Biochemist: The target is bacterial bS16, a protein of the small ribosomal subunit. The site spans strands, loops and part of a helix, and the binder is an antibody Fv.

Target sequence: MTVIRLTRMGRNKKPFYRIVVTDSRKRRDSGWIESIGYFNPVVEPKVLKIDEERYNYWLSVGAKPSEKVKKLASK

Starting Fv: VH: EVQLVQSGAEVKKPGSSVKVSCKASGYTLTGYAVHWVRQAPGQSLEWIGYIFPRANIKDYNQKFKNRATLTVDNPTNTAYMELSSLRSEDTAFYYCVNQGGELYYWGQGTLVTVSS VL: DIQLTQSPSTLSASVGDRVTITCRASESNIFGVFLDVTWFQQKPGKAPKLLMYATDNLASGVPSRFSGSGSGTEFTLTISSLQPDDFATYYCQQEFFQKWSFGQGTKVEVK

The predicted pose of the binder on its target:
Amino acid sequence: MTVIRLTRMGRNKKPFYRIVVTDSRKRRDSGWIESIGYFNPVVEPKVLKIDEERYNYWLSVGAKPSEKVKKLASK
Amino acid sequence: EVQLVQSGAEVKKPGSSVKVSCKASGYTLTGYAVHWVRQAPGQSLEWIGYIFPRANIKDYNQKFKNRATLTVDNPTNTAYMELSSLRSEDTAFYYCVNQGGELYYWGQGTLVTVSS
Amino acid sequence: DIQLTQSPSTLSASVGDRVTITCRASESNIFGVFLDVTWFQQKPGKAPKLLMYATDNLASGVPSRFSGSGSGTEFTLTISSLQPDDFATYYCQQEFFQKWSFGQGTKVEVK
């Protein structure tokens, strides 16, 4: 099953994220299929960048966004 | 498990075109982005562009946008990079690179020589 | 676009030396997206090999004498004790929305 979720970029010092398309059965060390966005919650205002064309494509082929991704994308 | 095997070396004349192949084995190519990178002898790496076969999407370094064409043939599990209007400056090793997340798998490279 | 500049361009060293290679980015972020770098090792006549990802993570099978660090505009690759197998050219790379850029390379050669 293809999912869309956040994954942490960099180290533990700052929560900073990619929004990625991946296979839900894949181990986290096998990476992602496509990186389609970024979320930086540690700056003000918070930065959210989503490639909406890529996001909508993946939805159209049945990818399942996580609850966090759904919430971010609806803003 | 991922193995990328590229076509053999080519010698071309200025003004002609070249098409380099990159065949994947061990998995289906269309599920991952394929990047192309070149390296002139003794020079640094230069990104050409990528194709994402599953989504039939591609993008190019602006430098190559009018001369490079990236394609994938699903039945043969093979990616192609075509470069037209060749010049001597296009003499380089051409690599296909499969990116899965933050992991990178490189083909062996194809030398393209452009000379009179 | 982010420009990556490596220093030094060429480094002469002996086996056992501590080697540090620097990759400097022209900007610390792209629209609030913090920069990470990837490091590749390349030997003559061969394709580049993944060495480090996400600035400080070793790729599978890479010896622990390699380490990476950095943030903002400055990133480093360090070899704690240079081995004969480590004479090669090293490239930093960054990616933003599938677009790539590379540093110009640092050649590590025998003194």
């Amino acid at each position: 099953m293809t999912v869309i979720r956040l994954t942490r970029m960099g180290r533990n010092k700052k929560p900073f994220y990619r929004i990625v398309v991946t296979d839900s059965r894949k181990r986290r060390d096998s990476g992602w299929i496509e990186s389609i966005g970024y979320f930086n919650p540690v700056v003000e205002p918070k930065v959210l960048k989503i490639d909406e064309e890529r996001y909508n494509y993946w939805l159209s082929v049945g990818a399942k966004p996580s609850e966090k991704v759904k919430k971010l994308a609806s803003k | 498990e991922v193995q990328l095997v590229q076509s053999g070396a080519e010698v071309k004349k200025p003004g002609s075109s070249v098409k380099v192949s990159c065949k994947a084995s061990g998995y289906t190519l269309t599920g991952y982005a394929v990047h192309w990178v070149r390296q002139a002898p003794g020079q640094s790496l230069e990104w050409i562009g990528y194709i994402f076969p599953r989504a039939n999407i591609k993008d190019y370094n602006q430098k190559f946008k009018n001369r490079a064409t990236l394609t994938v043939d699903n039945p043969t599990n093979t990616a192609y990079m075509e470069l037209s209007s060749l010049r001597s400056e296009d003499t380089a090793f051409y690599y296909c690179v499969n990116q899965g997340g933050e992991l990178y798998y490189w083909g062996q490279g194809t030398l393209v020589t452009v000379s009179s | 676009d982010i420009q990556l500049t490596q220093s030094p361009s060429t480094l002469s060293a002996s086996v056992g030396d501590r080697v540090t290679i620097t990759c400097r980015a022209s900007e610390s972020n792209i629209f609030g997206v913090f920069l990470d770098v990837t490091w590749f090792q390349q030997k003559p006549g061969k394709a580049p090999k993944l060495l480090m990802y996400a600035t400080d993570n070793l790729a599978s099978g890479v010896p622990s004498r390699f380490s990476g660090s950095g943030s903002g505009t400055e990133f480093t690759l360090t070899i704690s004790s240079l081995q004969p197998d480590d004479f090669a050219t090293y490239y930093c790379q960054q990616e933003f929305f599938q677009k790539w850029s590379f540093g110009q390379g640092t050649k590590v050669e025998v003194k």

Structural biologist: All structures and binding outcomes here are computed predictions, not measurements. Numbering runs sequentially along each chain. HC and LC mark the antibody's heavy and light chains; unmarked residues belong to the target. Each step is compared with the incumbent, the best design so far.

Biochemist: HC Val34Ile: good idea or bad idea for binding?

Structural biologist: Neither, really. Predicted binding holds steady. This CDR-H1 position makes no lasting target contact with either side chain, so it stays valine.

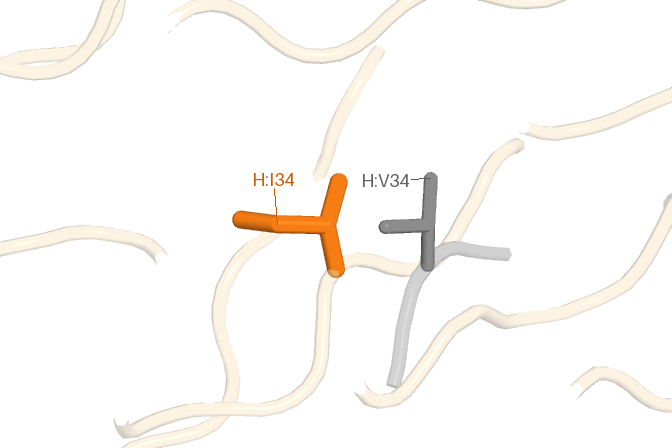
HC Val34Ile, with the old side chain gray and the new orange; target residues, blue in close-ups, are too distant to appear. Throughout, dashed lines are the polar contacts of just the one model drawn; the discussion ignores those that don't recur across predictions.

Biochemist: How does LC Asp56Gly affect recognition of the target?

Structural biologist: Modelled recognition looks essentially the same. Both residues only graze Arg11 from CDR-L2, so the charge seems to contribute little here. Elsewhere, LC Phe34 gains Val43 while LC Phe31 loses Lys49. The incumbent stays.

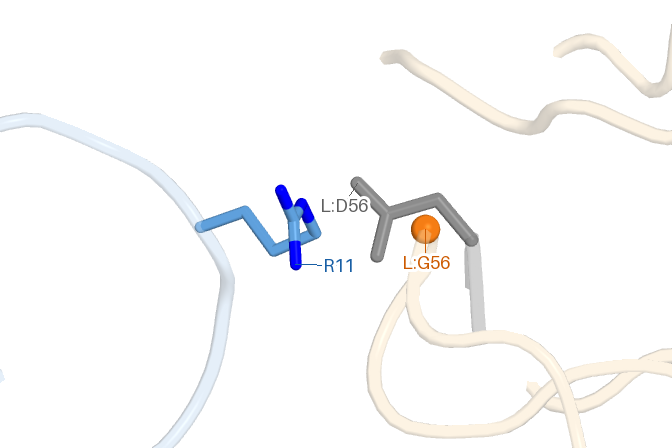
LC Asp56Gly beside target Arg11.

Biochemist: Would HC Ala33Gln make binding worse or better?

Structural biologist: Neither, by prediction. Alanine in CDR-H1 has no steady contact, and the longer glutamine merely brushes Glu34. We keep alanine.

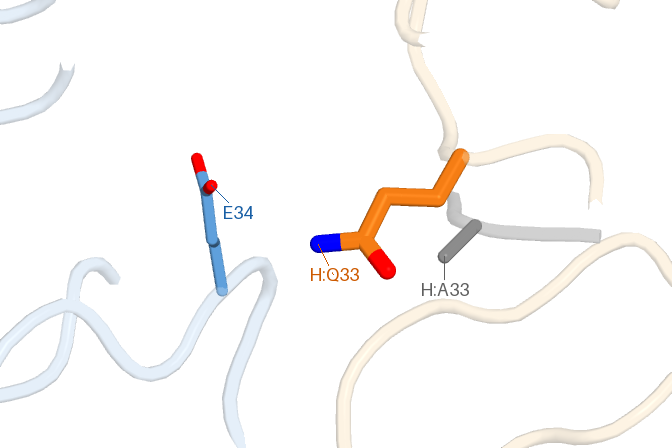
HC Ala33Gln with target Glu34.

Biochemist: Identify the impact of LC Phe31Asn on binding strength.

Structural biologist: Computed strength is about unchanged. The CDR-L1 ring rests against Lys49, whereas asparagine only skims Lys49 and Val47. That packing appears dispensable, but the substitution gains nothing and is dropped.

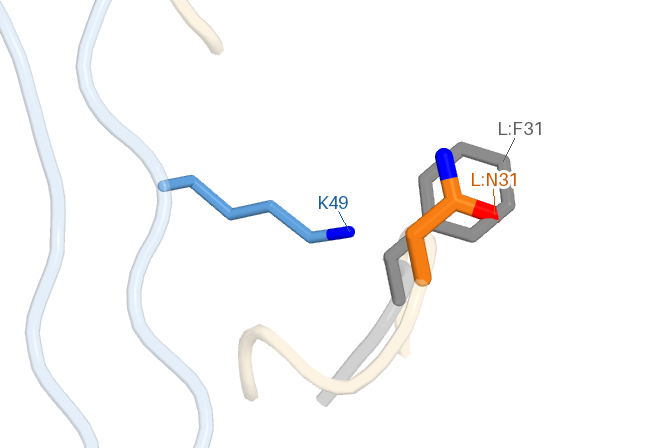
LC Phe31Asn near target Lys49.

Biochemist: Is HC Ile57Tyr + LC Glu95Gln + LC Phe97Ile a good idea?

Structural biologist: A bad one; predicted binding drops. In the incumbent, HC Ile57 in CDR-H2 lies against Arg54. In CDR-L3, LC Glu95 forms a salt bridge with Arg18, while LC Phe97 packs against Ile36, Gly37, Tyr38, Lys49 and Asp51 and makes a backbone hydrogen bond to Tyr38. The variant cannot be placed reliably. Losing the charge or the ring could matter, but the effects are inseparable. All are discarded.

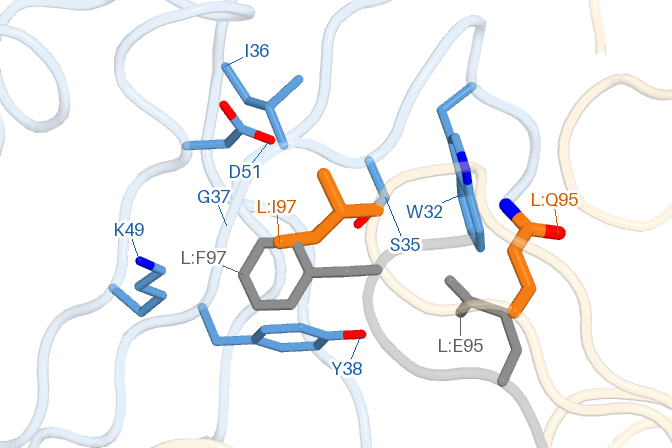
LC Phe97Ile and LC Glu95Gln, with target residues including Ile36, Tyr38 and Lys49.

Biochemist: What does HC Gly101Leu do to recognition?

Structural biologist: Little, according to the prediction. Glycine in CDR-H3 lightly touches Gly31 and Trp32, and leucine finds no stable partner. The pose shifts and LC Glu95 gains a hydrogen bond to Tyr38, without net benefit. Glycine remains.

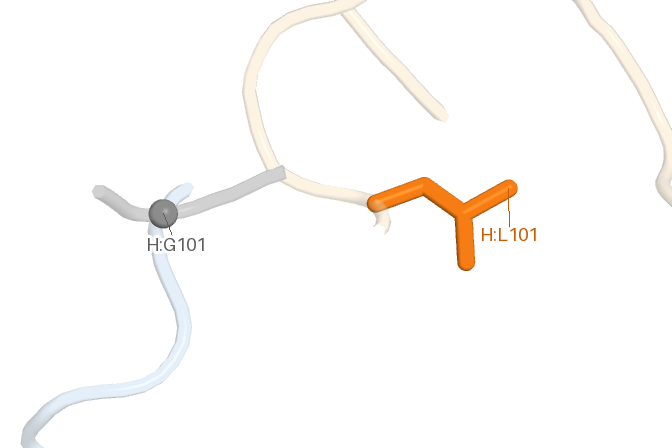
HC Gly101Leu, with the old binder laid onto the new pose and no target residue close enough to draw.

Biochemist: Worse or better with HC Tyr32Val + LC Phe97Leu?

Structural biologist: Predicted to be worse, and again no trustworthy pose emerges. HC Tyr32 in CDR-H1 only grazes Lys26, whereas LC Phe97 is extensively packed. I suspect an aliphatic side chain cannot replace that flat ring, though neither replacement comes alone. The incumbent stands.

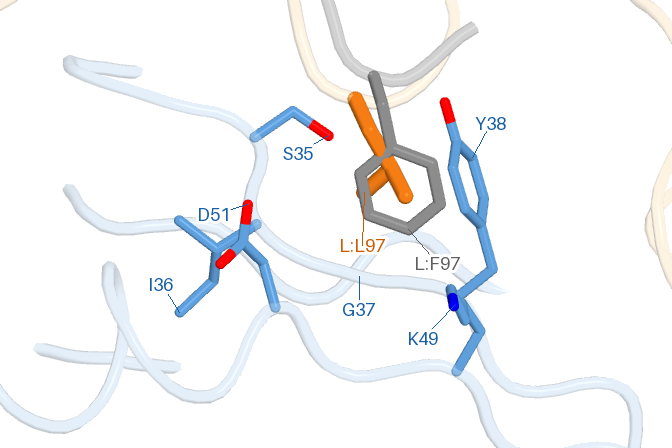
LC Phe97Leu by target Ile36, Gly37, Tyr38, Lys49 and Asp51.

Biochemist: What is the impact of HC Gly31Tyr + HC Glu102Tyr on binding strength?

Structural biologist: Predicted strength increases. In CDR-H1, a glycine that hardly reaches Ile33 becomes a tyrosine that hydrogen-bonds to Asp23 and leans on Lys26. In CDR-H3, HC Tyr102 keeps the glutamate's packing against Trp32 and adds a hydrogen bond to the Gly10 backbone. HC Ala55 and HC Asn56 also settle against Trp58 and Tyr57, respectively. Tyrosine's ring and hydroxyl plausibly suit these mixed surfaces. The pair enters the incumbent.

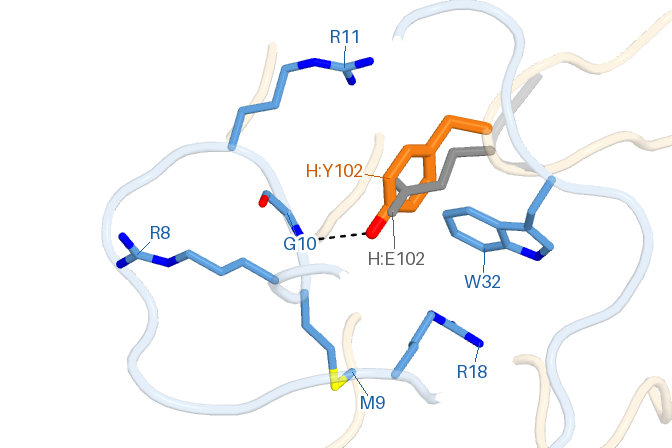
HC Glu102Tyr, with target residues including Gly10 and Trp32.

Biochemist: LC Asp36Asn: good idea or bad?

Structural biologist: Bad; modelled binding drops. The CDR-L1 aspartate sits against Met9, while asparagine makes only glancing contact with Met9 and Arg11. The two are similar in size, so I infer that negative charge helps near this arginine-rich patch. Aspartate stays.

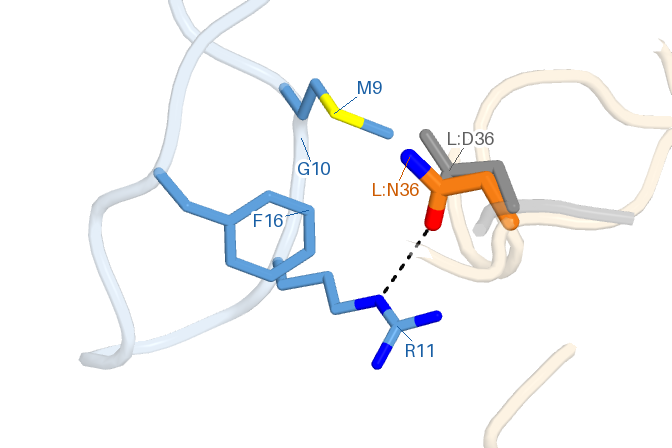
LC Asp36Asn near target Met9, Gly10, Arg11 and Phe16.

Biochemist: How does recognition respond to LC Gly32Ala + LC Val33Ile + LC Asp36Glu?

Structural biologist: Predicted recognition improves. Within CDR-L1, LC Ala32 loses glycine's faint touch on Val47, and LC Ile33 packs against Phe16, where the incumbent's valine meets Tyr38 and Lys49. LC Glu36 retains Met9, hydrogen-bonds to the Gly10 backbone and forms a salt bridge with Arg18. LC Phe34 also gains Met9, and CDR-H2 contacts rearrange. A longer reach for the acid is an appealing explanation, but the credit belongs to the set, which carries forward.

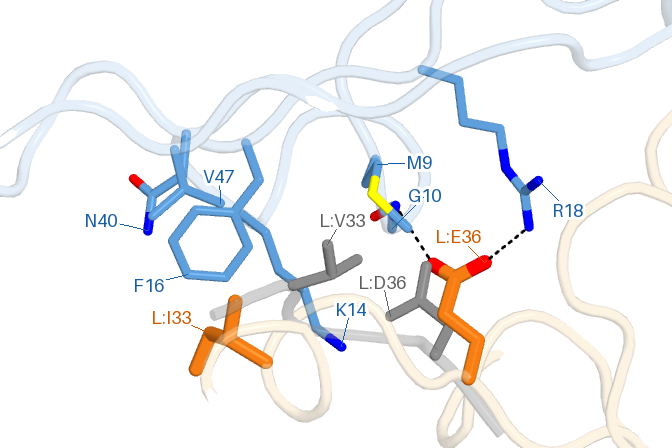
LC Asp36Glu and LC Val33Ile, with target residues including Met9, Gly10, Phe16 and Arg18.

Biochemist: Would HC Gly100Ile + HC Gly101Trp make it worse or better?

Structural biologist: Worse, as modelled. HC Ile100 loses glycine's light contact with Gly31 and Trp32. HC Trp101 packs against both, but the main-chain hydrogen bond from HC Gly101 to Trp32 disappears, as does packing on Ile33, Glu34 and Trp58 elsewhere. Leucine at HC 101 is tolerated in the starting design, so perhaps this much combined bulk distorts CDR-H3. Both glycines remain.

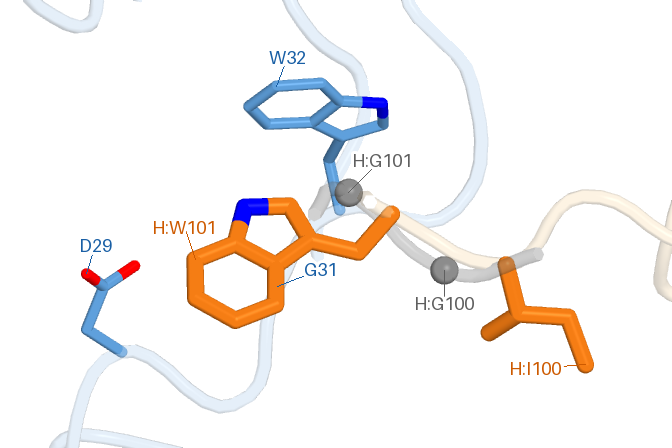
HC Gly101Trp and HC Gly100Ile beside target Asp29, Gly31 and Trp32.

Biochemist: Identify the effect of HC Phe52Val + LC Ile33Tyr + LC Gln98Asn on binding strength.

Structural biologist: Predicted strength is essentially unaffected. In CDR-H2, HC Val52 gives up the ring's packing on Ile33 and Trp58, scarcely reaching Ile33. LC Tyr33 still meets Phe16, and LC Asn98 in CDR-L3 trades packing on Glu34 for a hydrogen bond to the Ser35 backbone. Other hydrogen bonds come and go, so gains may offset losses. Nothing is adopted.

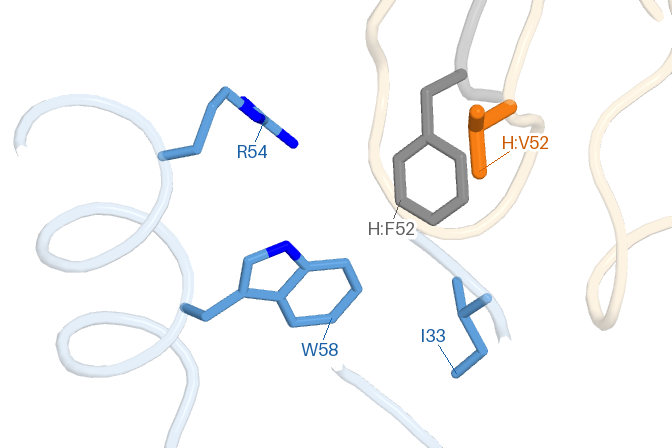
HC Phe52Val with target Ile33, Arg54 and Trp58.

Biochemist: Is HC Tyr102Glu a good or bad idea?

Structural biologist: Bad; predicted binding falls sharply. Glutamate still touches Trp32 and adds packing and a main-chain hydrogen bond with Ser30, but HC Tyr31 loses Lys26 and framework residue LC Tyr53 loses Arg11. This reversal isolates the value of HC Tyr102, which stays. Its ring probably suits the indole of Trp32 better and steadies the surrounding contacts.

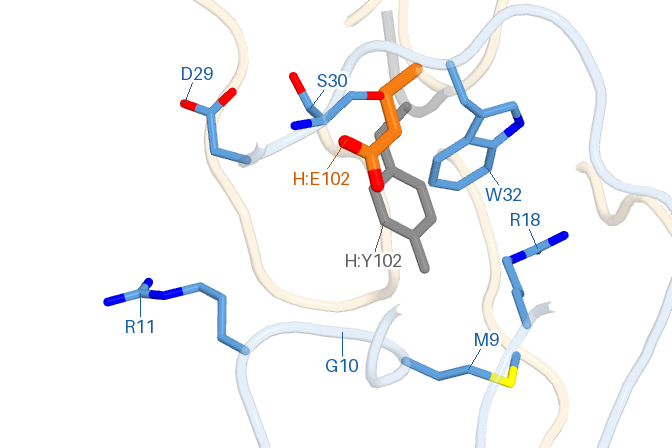
HC Tyr102Glu, with target residues including Arg11, Ser30 and Trp32.

Biochemist: And the effect of HC Ala55Val on recognition?

Structural biologist: Modelled recognition improves. Alanine in CDR-H2 contacts Tyr57 alone, while valine spans Tyr57 and Trp58 on the helix. HC Ile57 also picks up Trp58 as HC Arg54 releases it. The branched hydrophobic group likely covers these aromatics more fully. Valine joins the incumbent.

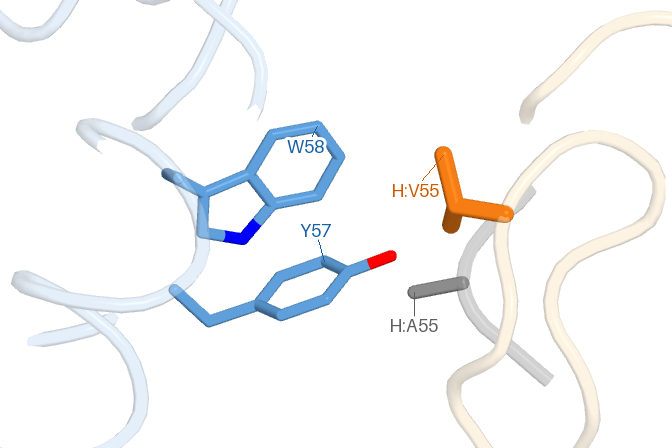
HC Ala55Val against target Tyr57 and Trp58.

Biochemist: Worse or better with HC Ala33Gln + HC Ile57Tyr + LC Phe96Trp?

Structural biologist: The prediction is worse. HC Gln33 gains a hydrogen bond to the Ile33 backbone, and LC Trp96 in CDR-L3 keeps phenylalanine's contact with Tyr38. However, HC Tyr57 retains only Arg54, where isoleucine also covers Tyr57 and Trp58. Hydrogen bonds to Arg54 and Lys13 are lost elsewhere, though one to Arg11 forms. Poorer helix packing is a plausible cause, but it is not isolated. The incumbent stays.

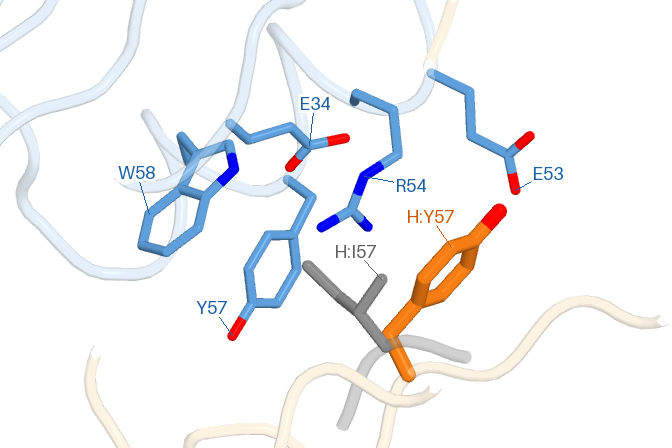
HC Ile57Tyr, with target residues including Arg54, Tyr57 and Trp58.

Biochemist: Which design is best overall?

Structural biologist: The one carrying HC Gly31Tyr + HC Ala55Val + HC Glu102Tyr + LC Gly32Ala + LC Val33Ile + LC Asp36Glu. It is predicted to bind far better than the start, with moderate confidence in its interface.

Final Fv: VH: EVQLVQSGAEVKKPGSSVKVSCKASGYTLTYYAVHWVRQAPGQSLEWIGYIFPRVNIKDYNQKFKNRATLTVDNPTNTAYMELSSLRSEDTAFYYCVNQGGYLYYWGQGTLVTVSS VL: DIQLTQSPSTLSASVGDRVTITCRASESNIFAIFLEVTWFQQKPGKAPKLLMYATDNLASGVPSRFSGSGSGTEFTLTISSLQPDDFATYYCQQEFFQKWSFGQGTKVEVK

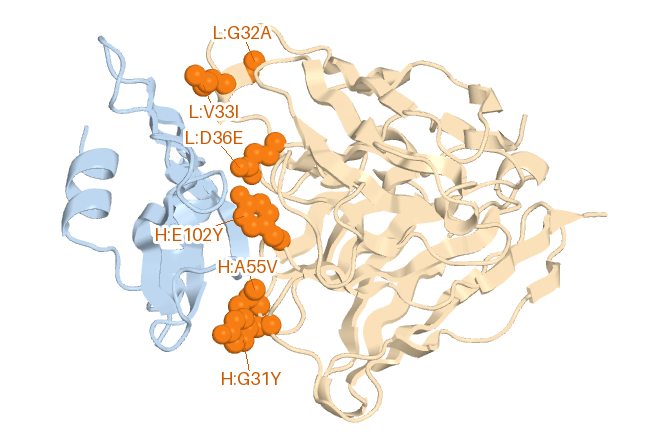
The final complex, target pale blue and binder pale orange, with side chains that differ from the start as orange spheres.

Biochemist: So what does this target want from a binder?

Structural biologist: The predictions most clearly favor tyrosine at HC 102 against Trp32. They also favor branched hydrophobic residues on Tyr57 and Trp58, valine at HC 55 and probably isoleucine at HC 57. LC 36 prefers an acid, with glutamate reaching Arg18. Hydrophobic LC Ile33 and LC Phe34 cover Phe16, and phenylalanine looks worth keeping at LC 97 beside Tyr38, although that evidence comes from combined substitutions.

The predictions argue against glutamate at HC 102, asparagine at LC 36, and bulky residues at HC 100 and HC 101 together. Changes at the fringe of the interface offer little modelled gain.